The target is NADH-quinone oxidoreductase from a Chloroflexota bacterium, possibly a single domain of it.

Target sequence: MDVAAVVQALQAAFPDCDVAARAVSIDDTFVTLPVGALRTAIELLHERFDLYHLSTITGIDTGEAVEILYHFWDRRGLTLRIVLPYDALHVASVTDLIPGAAFYEREIIEMLDVMVEGHPDPRPMLLPDDWDEGAPLRKQTEAV

Starting nanobody, numbered sequentially along the chain: EVQLVESGGGLVQAGGSLRLSCVASGITISGDTLAWYRQPPGNERDWVATIFLDLTLYADSVKGRFTVSRDNAKNTLYLQMNSLEPEDTATYYCWDSWNRIWGQGTLVTVSS

Structure prediction before any mutation:
């Protein structure tokens, strides 16, 4: 996978967006995209670069926003980074493009209280059925 | 404190050359998407060049005359400007697209 070519293609596909990239190592590059660009970006990775392998999805509550990271791999890592503001914790499911993503998306829903629109089975899978302490990976700092 | 600081601007005759530098402090810019923009007097800020890894992109108006580069050990972005024309007169800004930070700018004046 030619990472510079991938970044150039994503920048060209979203010319009105600030598509920013950072090579965090020789083998790992992050690309920040608007949430609305996620599905089109994945289609571009599939169709133009044969980048099909999604290794995992991780989520991080930074204290300012929730970041969702879509980790792709083809001899090198390419991670699509989506930043969700706290008042808009939603993202479209990618399971129709990547059926194996369903498990990772359920984890994001359960642990970070993110709405994954169109998920085929959004039920909890990791926490006990009687869990009532909120999303355990969200920051515990109270507003106000 | 996080800053991008441009330098190397000045007055130059048409056909001359200048090299601009942008030194980052408080952040590391290696690996980031970095760019140069310019703002001609009384006009909007225009894109000039972008660098990411080995990828370099240039506005049509500067292709073949300008070269963007970086030195990761010095945390510095460069713009080599050759064959300067009066229409290249502008304040030049560096931009870190990942951190979304502008430099303060350096003025380049190209006289006839």
């Amino acid at each position: 996978m030619d990472v510079a070519a991938v970044v150039q293609a994503l920048q060209a596909a979203f010319p009105d967006c600030d598509v920013a990239a950072r090579a965090v190592s020789i083998d790992d590059t992050f690309v920040t995209l608007p949430v609305g660009a996620l599905r089109t970006a994945i289609e571009l990775l599939h169709e133009r670069f044969d980048l099909y392998h999604l290794s995992t999805i991780t989520g991080i509550d930074t204290g300012e926003a929730v970041e969702i990271l879509y980790h792709f791999w083809d001899r090198r890592g390419l991670t699509l980074r989506i930043v969700l503001p706290y008042d808009a914790l939603h993202v479209a499911s990618v399971t129709d493009l990547i059926p194996g993503a369903a498990f990772y998306e359920r984890e994001i829903i359960e642990m970070l209280d993110v709405m994954v629109e169109g998920h085929p089975d959004p039920r909890p899978m990791l926490l006990p059925d009687d869990w009532d302490e909120g999303a355990p990976l969200r920051k515990q700092t109270e507003a106000v | 404190e996080v800053q991008l600081v441009e330098s190397g601007g000045g007055l130059v005759q048409a056909g001359g050359s200048l090299r601009l530098s942008c030194v980052a402090s408080g952040i590391t810019i290696s690996g980031d998407t970095l760019a140069w923009y310019r703002q001609p007097p009384g006009n909007e800020r225009d894109w000039v060049a972008t660098i990411f890894l080995d990828l370099t992109l240039y506005a049509d108006s500067v292709k073949g005359r300008f070269t963007v580069s970086r030195d990761n050990a010095k945390n510095t972005l460069y713009l080599q400007m050759n064959s300067l024309e009066p229409e290249d007169t502008a304040t030049y800004y560096c931009w870190d697209s990942w951190n979304r930070i502008w430099g303060q700018g350096t003025l380049v004046t190209v006289s006839s």

All structures are modelled, and every effect on binding is a prediction from how the modelled interface scores, not a measurement.

The first mutant, p.Leu53Arg in the binder's CDR2, is a large predicted loss. Leu53 rests against target Ala23, whereas the arginine gives up that contact and lies near target Arg76. Repulsion between the positive charges probably outweighs a new contact between binder Leu55 and target Val7.

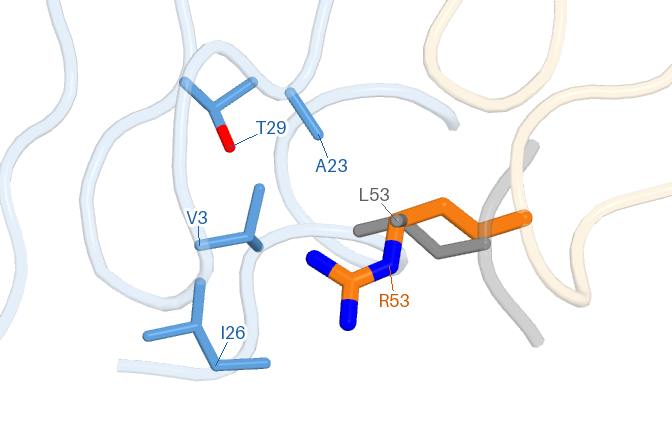
p.Leu53Arg beside target Val3, Ala23, Ile26 and Thr29, with the old side chain gray, the new one orange and target residues blue. Here and below, any dashes link polar atoms that lie close in one sampled model; the discussion ignores those that don't recur across predictions.

Also in CDR2, p.Leu57Arg ranks higher than the starting design and becomes the parent. The leucine only grazes Gln8 on the target's helix, and the arginine only grazes Gln11. A long polar side chain may suit these glutamines, but such faint contacts do not explain the gain.

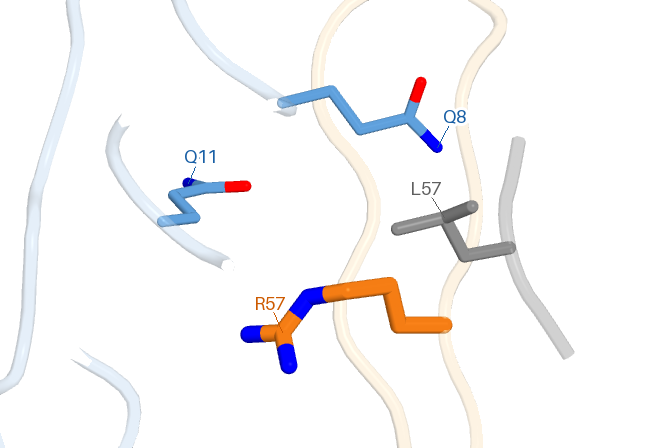
p.Leu57Arg with target Gln8 and Gln11.

At the same position, p.Arg57Tyr is inferior to the parent by the score. The ring lies against target Gln8, replacing the light touch on Gln11. Closer packing evidently does not guarantee a gain here, and Arg57 stays.

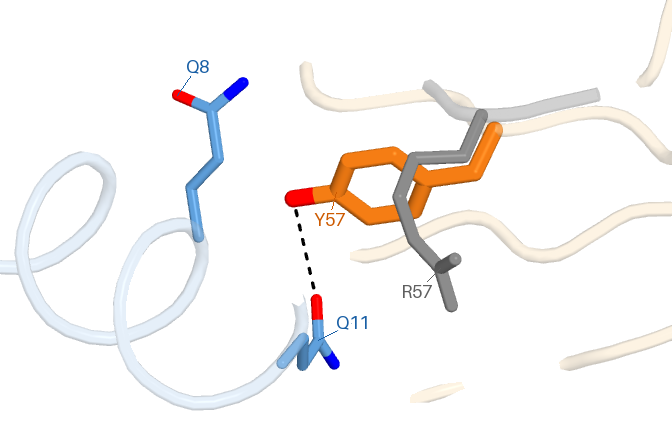
p.Arg57Tyr with target Gln8 and Gln11.

In CDR1, p.Asp32Ser ranks far lower. Asp32 forms a salt bridge with Arg22 on a target strand, which a short, neutral serine cannot reproduce. The mutant cannot be placed reliably on the target, suggesting that this charge pair helps anchor the binder.

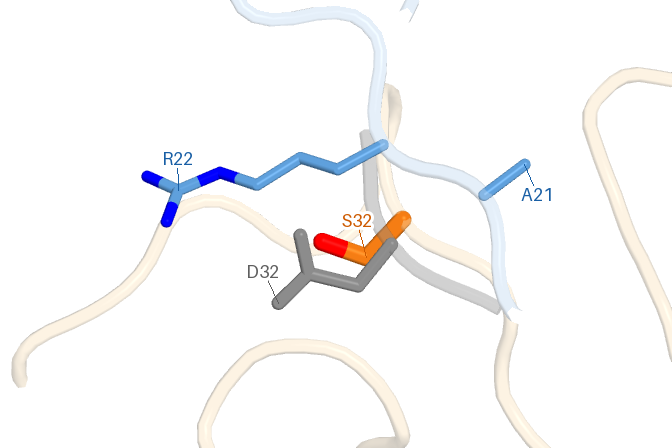
p.Asp32Ser with target Ala21 and Arg22.

Combining p.Gly31Phe and p.Asp32Gln in CDR1 with p.Asp54Met in CDR2 gives a large predicted loss. In the parent, Gly31 makes a backbone-to-backbone hydrogen bond with target Ala23, Asp32 pairs with target Arg22, and Asp54 just brushes target Ala4. No dependable binding mode emerges for the mutant. Losing the charge at 32 is a plausible cause, though the swaps cannot be separated.

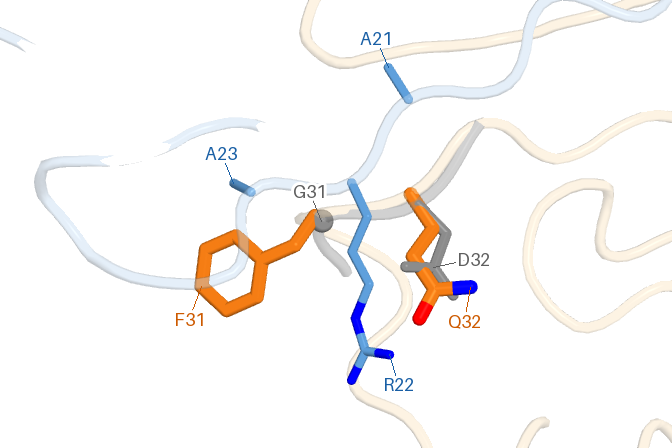
p.Gly31Phe and p.Asp32Gln with target Ala21, Arg22 and Ala23.

A mutant carrying p.Arg57Asn plus the CDR3 swaps p.Ser97Asp and p.Trp98Tyr is far inferior by the score. The parent's Ser97 hydrogen-bonds to target Asp18 and touches Ala20, while its Trp98 spreads over target Ala20, Ala21, Arg22, Phe30, Val31 and Arg81. The swaps shrink that ring, add an acid where the parent meets an acid, and remove Arg57. The resulting placement is too uncertain to show which matters.

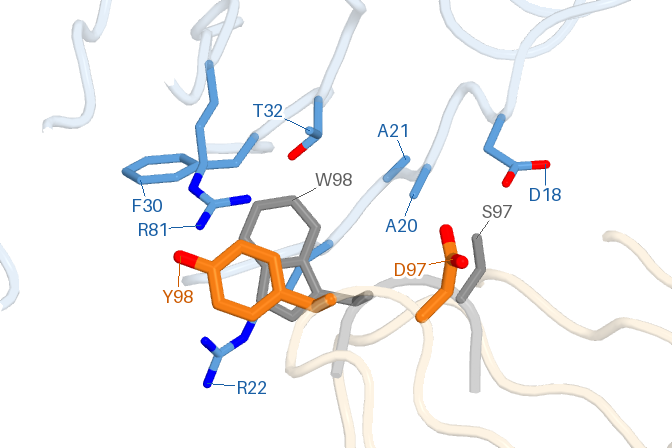
p.Trp98Tyr and p.Ser97Asp with target Asp18, Ala20, Ala21, Arg22, Phe30, Thr32 and Arg81.

With p.Phe52Gln in CDR2, the design ranks far below the parent. Phe52 sits between the target's helix and strand, against Val7, Ala21, Arg22 and Ala23. Glutamine keeps the Val7 contact and hydrogen-bonds to the backbone of target Val19, but loses the strand packing. That bond seems a poor exchange for a ring covering a largely nonpolar patch.

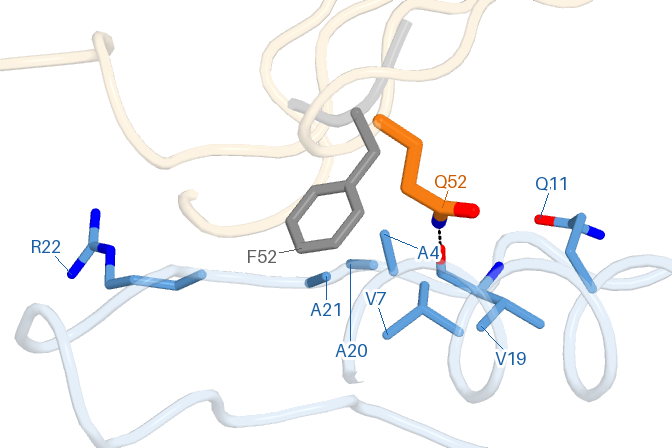
p.Phe52Gln with target Ala4, Val7, Gln11, Val19, Ala20, Ala21 and Arg22.

The CDR2 swap p.Leu55Phe leaves the ranking about unchanged. Leu55 leans on Ala4 and Gln8 of the target helix, and phenylalanine on Gln8 alone. The site appears to accept extra bulk without rewarding it, and the parent keeps its leucine.

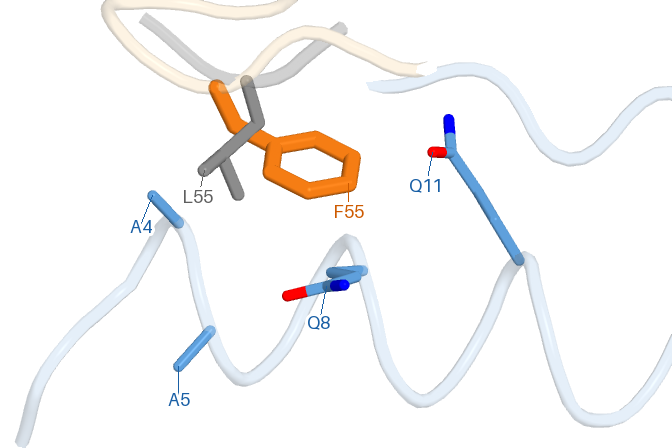
p.Leu55Phe with target Ala4, Ala5, Gln8 and Gln11.

On its own, p.Ser97Asp produces a large predicted loss. The aspartate still touches target Ala20, but the serine's hydrogen bond to target Asp18 gives way to neighbouring negative charges. Binder Trp95 also loses its hydrogen bond to Asp18, and binder Phe52 its contact with target Ala23. Repulsion is the likely cause, and this swap could by itself account for the earlier triple mutant that included it.

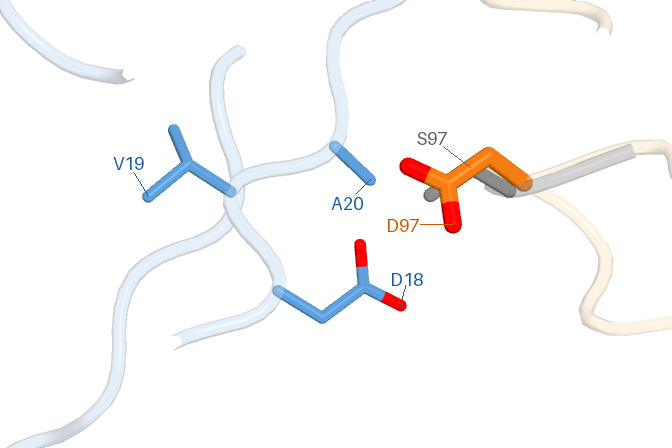
p.Ser97Asp with target Asp18, Val19 and Ala20.

The mutant p.Leu55Tyr scores level with the parent. Tyrosine both lies against target Gln8 and hydrogen-bonds to it, but lacks leucine's contact with target Ala4. These changes may cancel, and the swap is not kept.

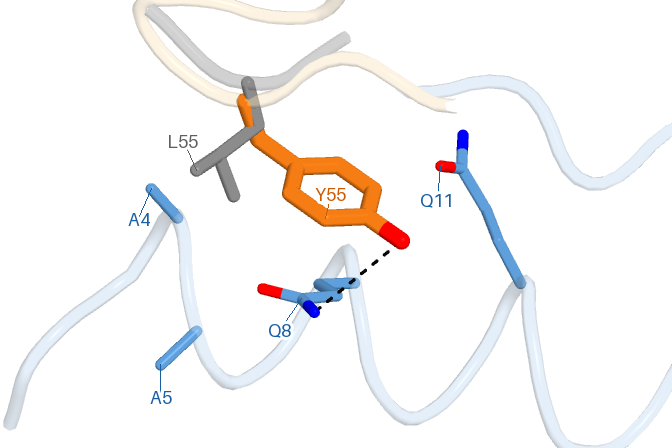
p.Leu55Tyr with target Ala4, Ala5, Gln8 and Gln11.

In CDR1, p.Thr33Lys is a predicted gain and makes the new parent. Thr33 hydrogen-bonds only to the backbone of target Ala21. Lysine preserves the backbone-to-backbone bond, packs against Ala21 and reaches further, forming a salt bridge with target Asp18 and hydrogen bonds to Gln11 and the Val19 backbone. Binder Ser97 switches its hydrogen bond from target Asp18 to the Ala21 backbone, while binder Phe52 and Arg57 pick up target Thr29 and Gln8, respectively. The longer side chain probably helps by spanning the space between strand, loop and helix.

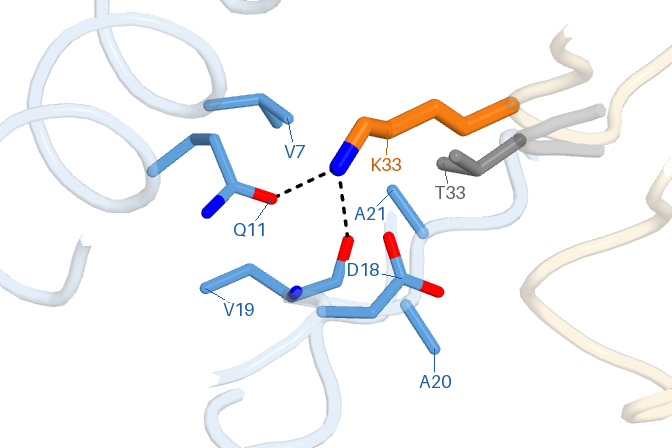
p.Thr33Lys with target Val7, Gln11, Asp18, Val19, Ala20 and Ala21.

Nearby, p.Gly31Gln ranks far lower than this parent. Gly31 pairs with target Ala23 through its backbone, and the mutant has no trustworthy modelled position on the target. Glutamine could in principle make the same bond, so the contacts leave the loss unexplained.

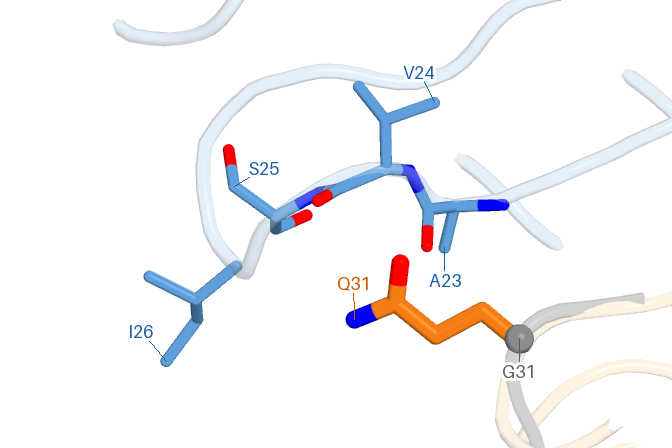
p.Gly31Gln, laid onto the earlier design's pose, with target Ala23, Val24, Ser25 and Ile26.

Together, p.Gly31Asp, p.Asp32Glu and p.Leu53Tyr are far inferior by the score. They alter the binder residues that bond to target Ala23, pair with Arg22 and rest on Ala4, respectively, and the modelled complex becomes unreliable. Keeping an acid at 32 is not enough in this combination, but no individual swap can be blamed.

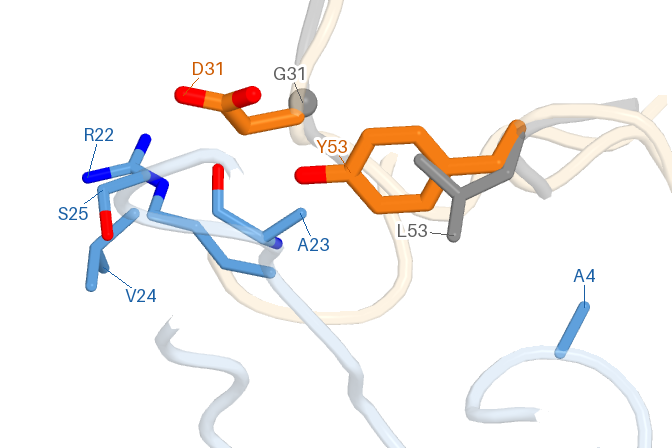
p.Leu53Tyr and p.Gly31Asp, laid onto the earlier design's pose, with target Ala4, Arg22, Ala23, Val24 and Ser25.

The conservative swap p.Asp54Glu makes no appreciable predicted difference. Neither acid holds a consistent contact with the target, which fits the neutral result. The parent is unchanged.

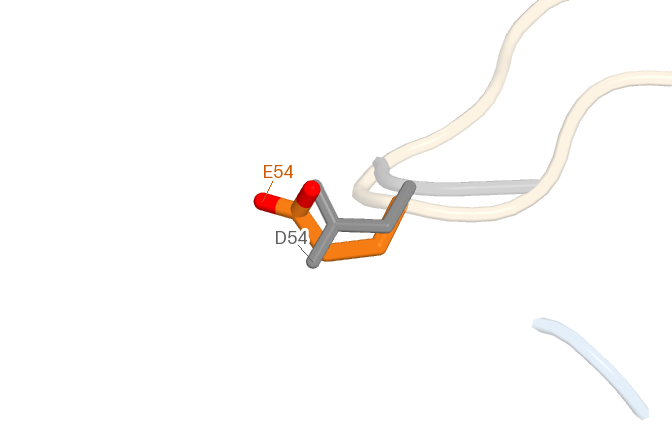
p.Asp54Glu, with no target residue close enough to be drawn.

The combination of p.Lys33Met, p.Asp54Glu and p.Leu55Ser is superior by the score, and all of its swaps carry forward. Methionine gives up lysine's salt bridge and side-chain hydrogen bonds, packing instead against target Gln11, Val19 and Ala21 while retaining the backbone bond to Ala21. Ser55 keeps leucine's contacts with target Ala4 and Gln8 and adds hydrogen bonds to Gln8, including through backbone. Glu54 remains out of steady contact.

Elsewhere, binder Arg57 now hydrogen-bonds to target Gln11 and touches Ala12. Binder Trp95 trades its bond to target Asp18 for packing on Cys17, and binder Trp98 leaves target Arg81. Since p.Asp54Glu was neutral alone, the gain probably comes from position 33, 55 or both. The salt bridge at 33 is evidently dispensable here.

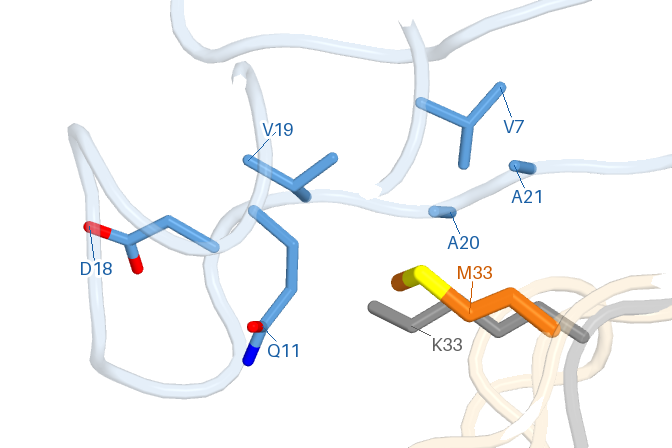
p.Lys33Met with target Val7, Gln11, Asp18, Val19, Ala20 and Ala21.

Against this new parent, p.Arg57Pro ranks about the same. Proline keeps the contact with target Gln8 but loses Gln11 and Ala12, and binder Ser55 loses its backbone bond to Gln8. Binder Glu54 also comes near the like-charged target Asp2. New contacts may compensate, as binder Thr50 hydrogen-bonds to target Gln11 and binder Tyr37 meets target Cys17. Arg57 is retained.

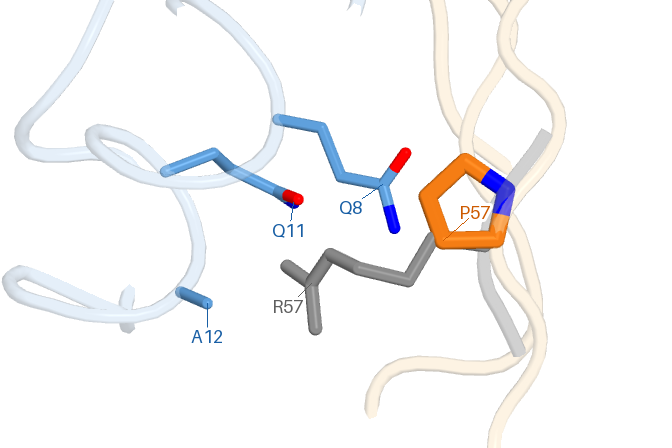
p.Arg57Pro with target Gln8, Gln11 and Ala12.

In CDR1, p.Gly31Leu brings neither predicted gain nor loss, so Gly31 stays. Leucine makes the same backbone bond to target Ala23 and adds no contact. There is therefore room for a side chain, at least in this parent, and bulk alone is unlikely to explain the glutamine result.

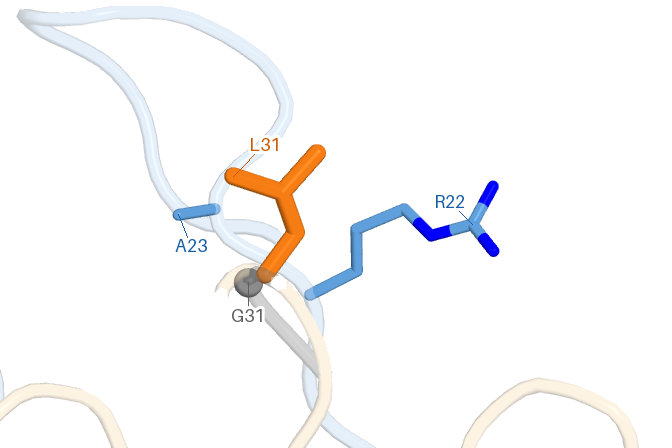
p.Gly31Leu with target Arg22 and Ala23.

The best design overall carries p.Thr33Met, p.Asp54Glu, p.Leu55Ser and p.Leu57Arg relative to the start. It ranks far higher than the starting nanobody, and its interface is predicted with confidence.

Final sequence: EVQLVESGGGLVQAGGSLRLSCVASGITISGDMLAWYRQPPGNERDWVATIFLESTRYADSVKGRFTVSRDNAKNTLYLQMNSLEPEDTATYYCWDSWNRIWGQGTLVTVSS

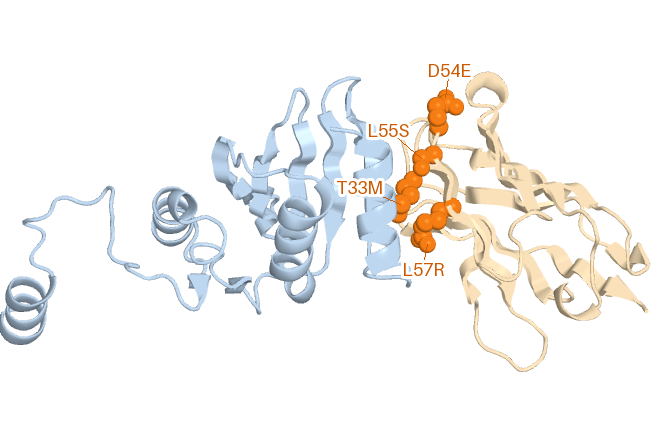
The whole final complex, with the target pale blue, the binder pale orange and side chains that differ from the start as orange spheres.

Against this target, the predictions favor a binder that pairs its backbone at positions 31 and 33 with target Ala23 and Ala21, with Asp32 meeting target Arg22. They favor a long side chain at 33, lysine or methionine, reaching toward target Gln11 and Val19. Binder Phe52 supplies aromatic packing between helix and strand, and a small, neutral Ser97 sits against target Ala20. Binder Trp98 covers the strands around target Phe30, while Trp95 and framework Trp102 meet target Cys17, although none of these tryptophans was varied alone.

Along the target helix the predictions are more permissive. Binder Ser55 and Arg57 offer hydrogen bonds to target Gln8 and Gln11, but position 55 also tolerates leucine or an aromatic ring, 57 tolerates proline, and 54 accepts either acid. The predictions disfavor arginine at 53 near target Arg76, aspartate at 97 beside target Asp18, serine in place of the acid at 32, glutamine at 31 or 52, and tyrosine at 57.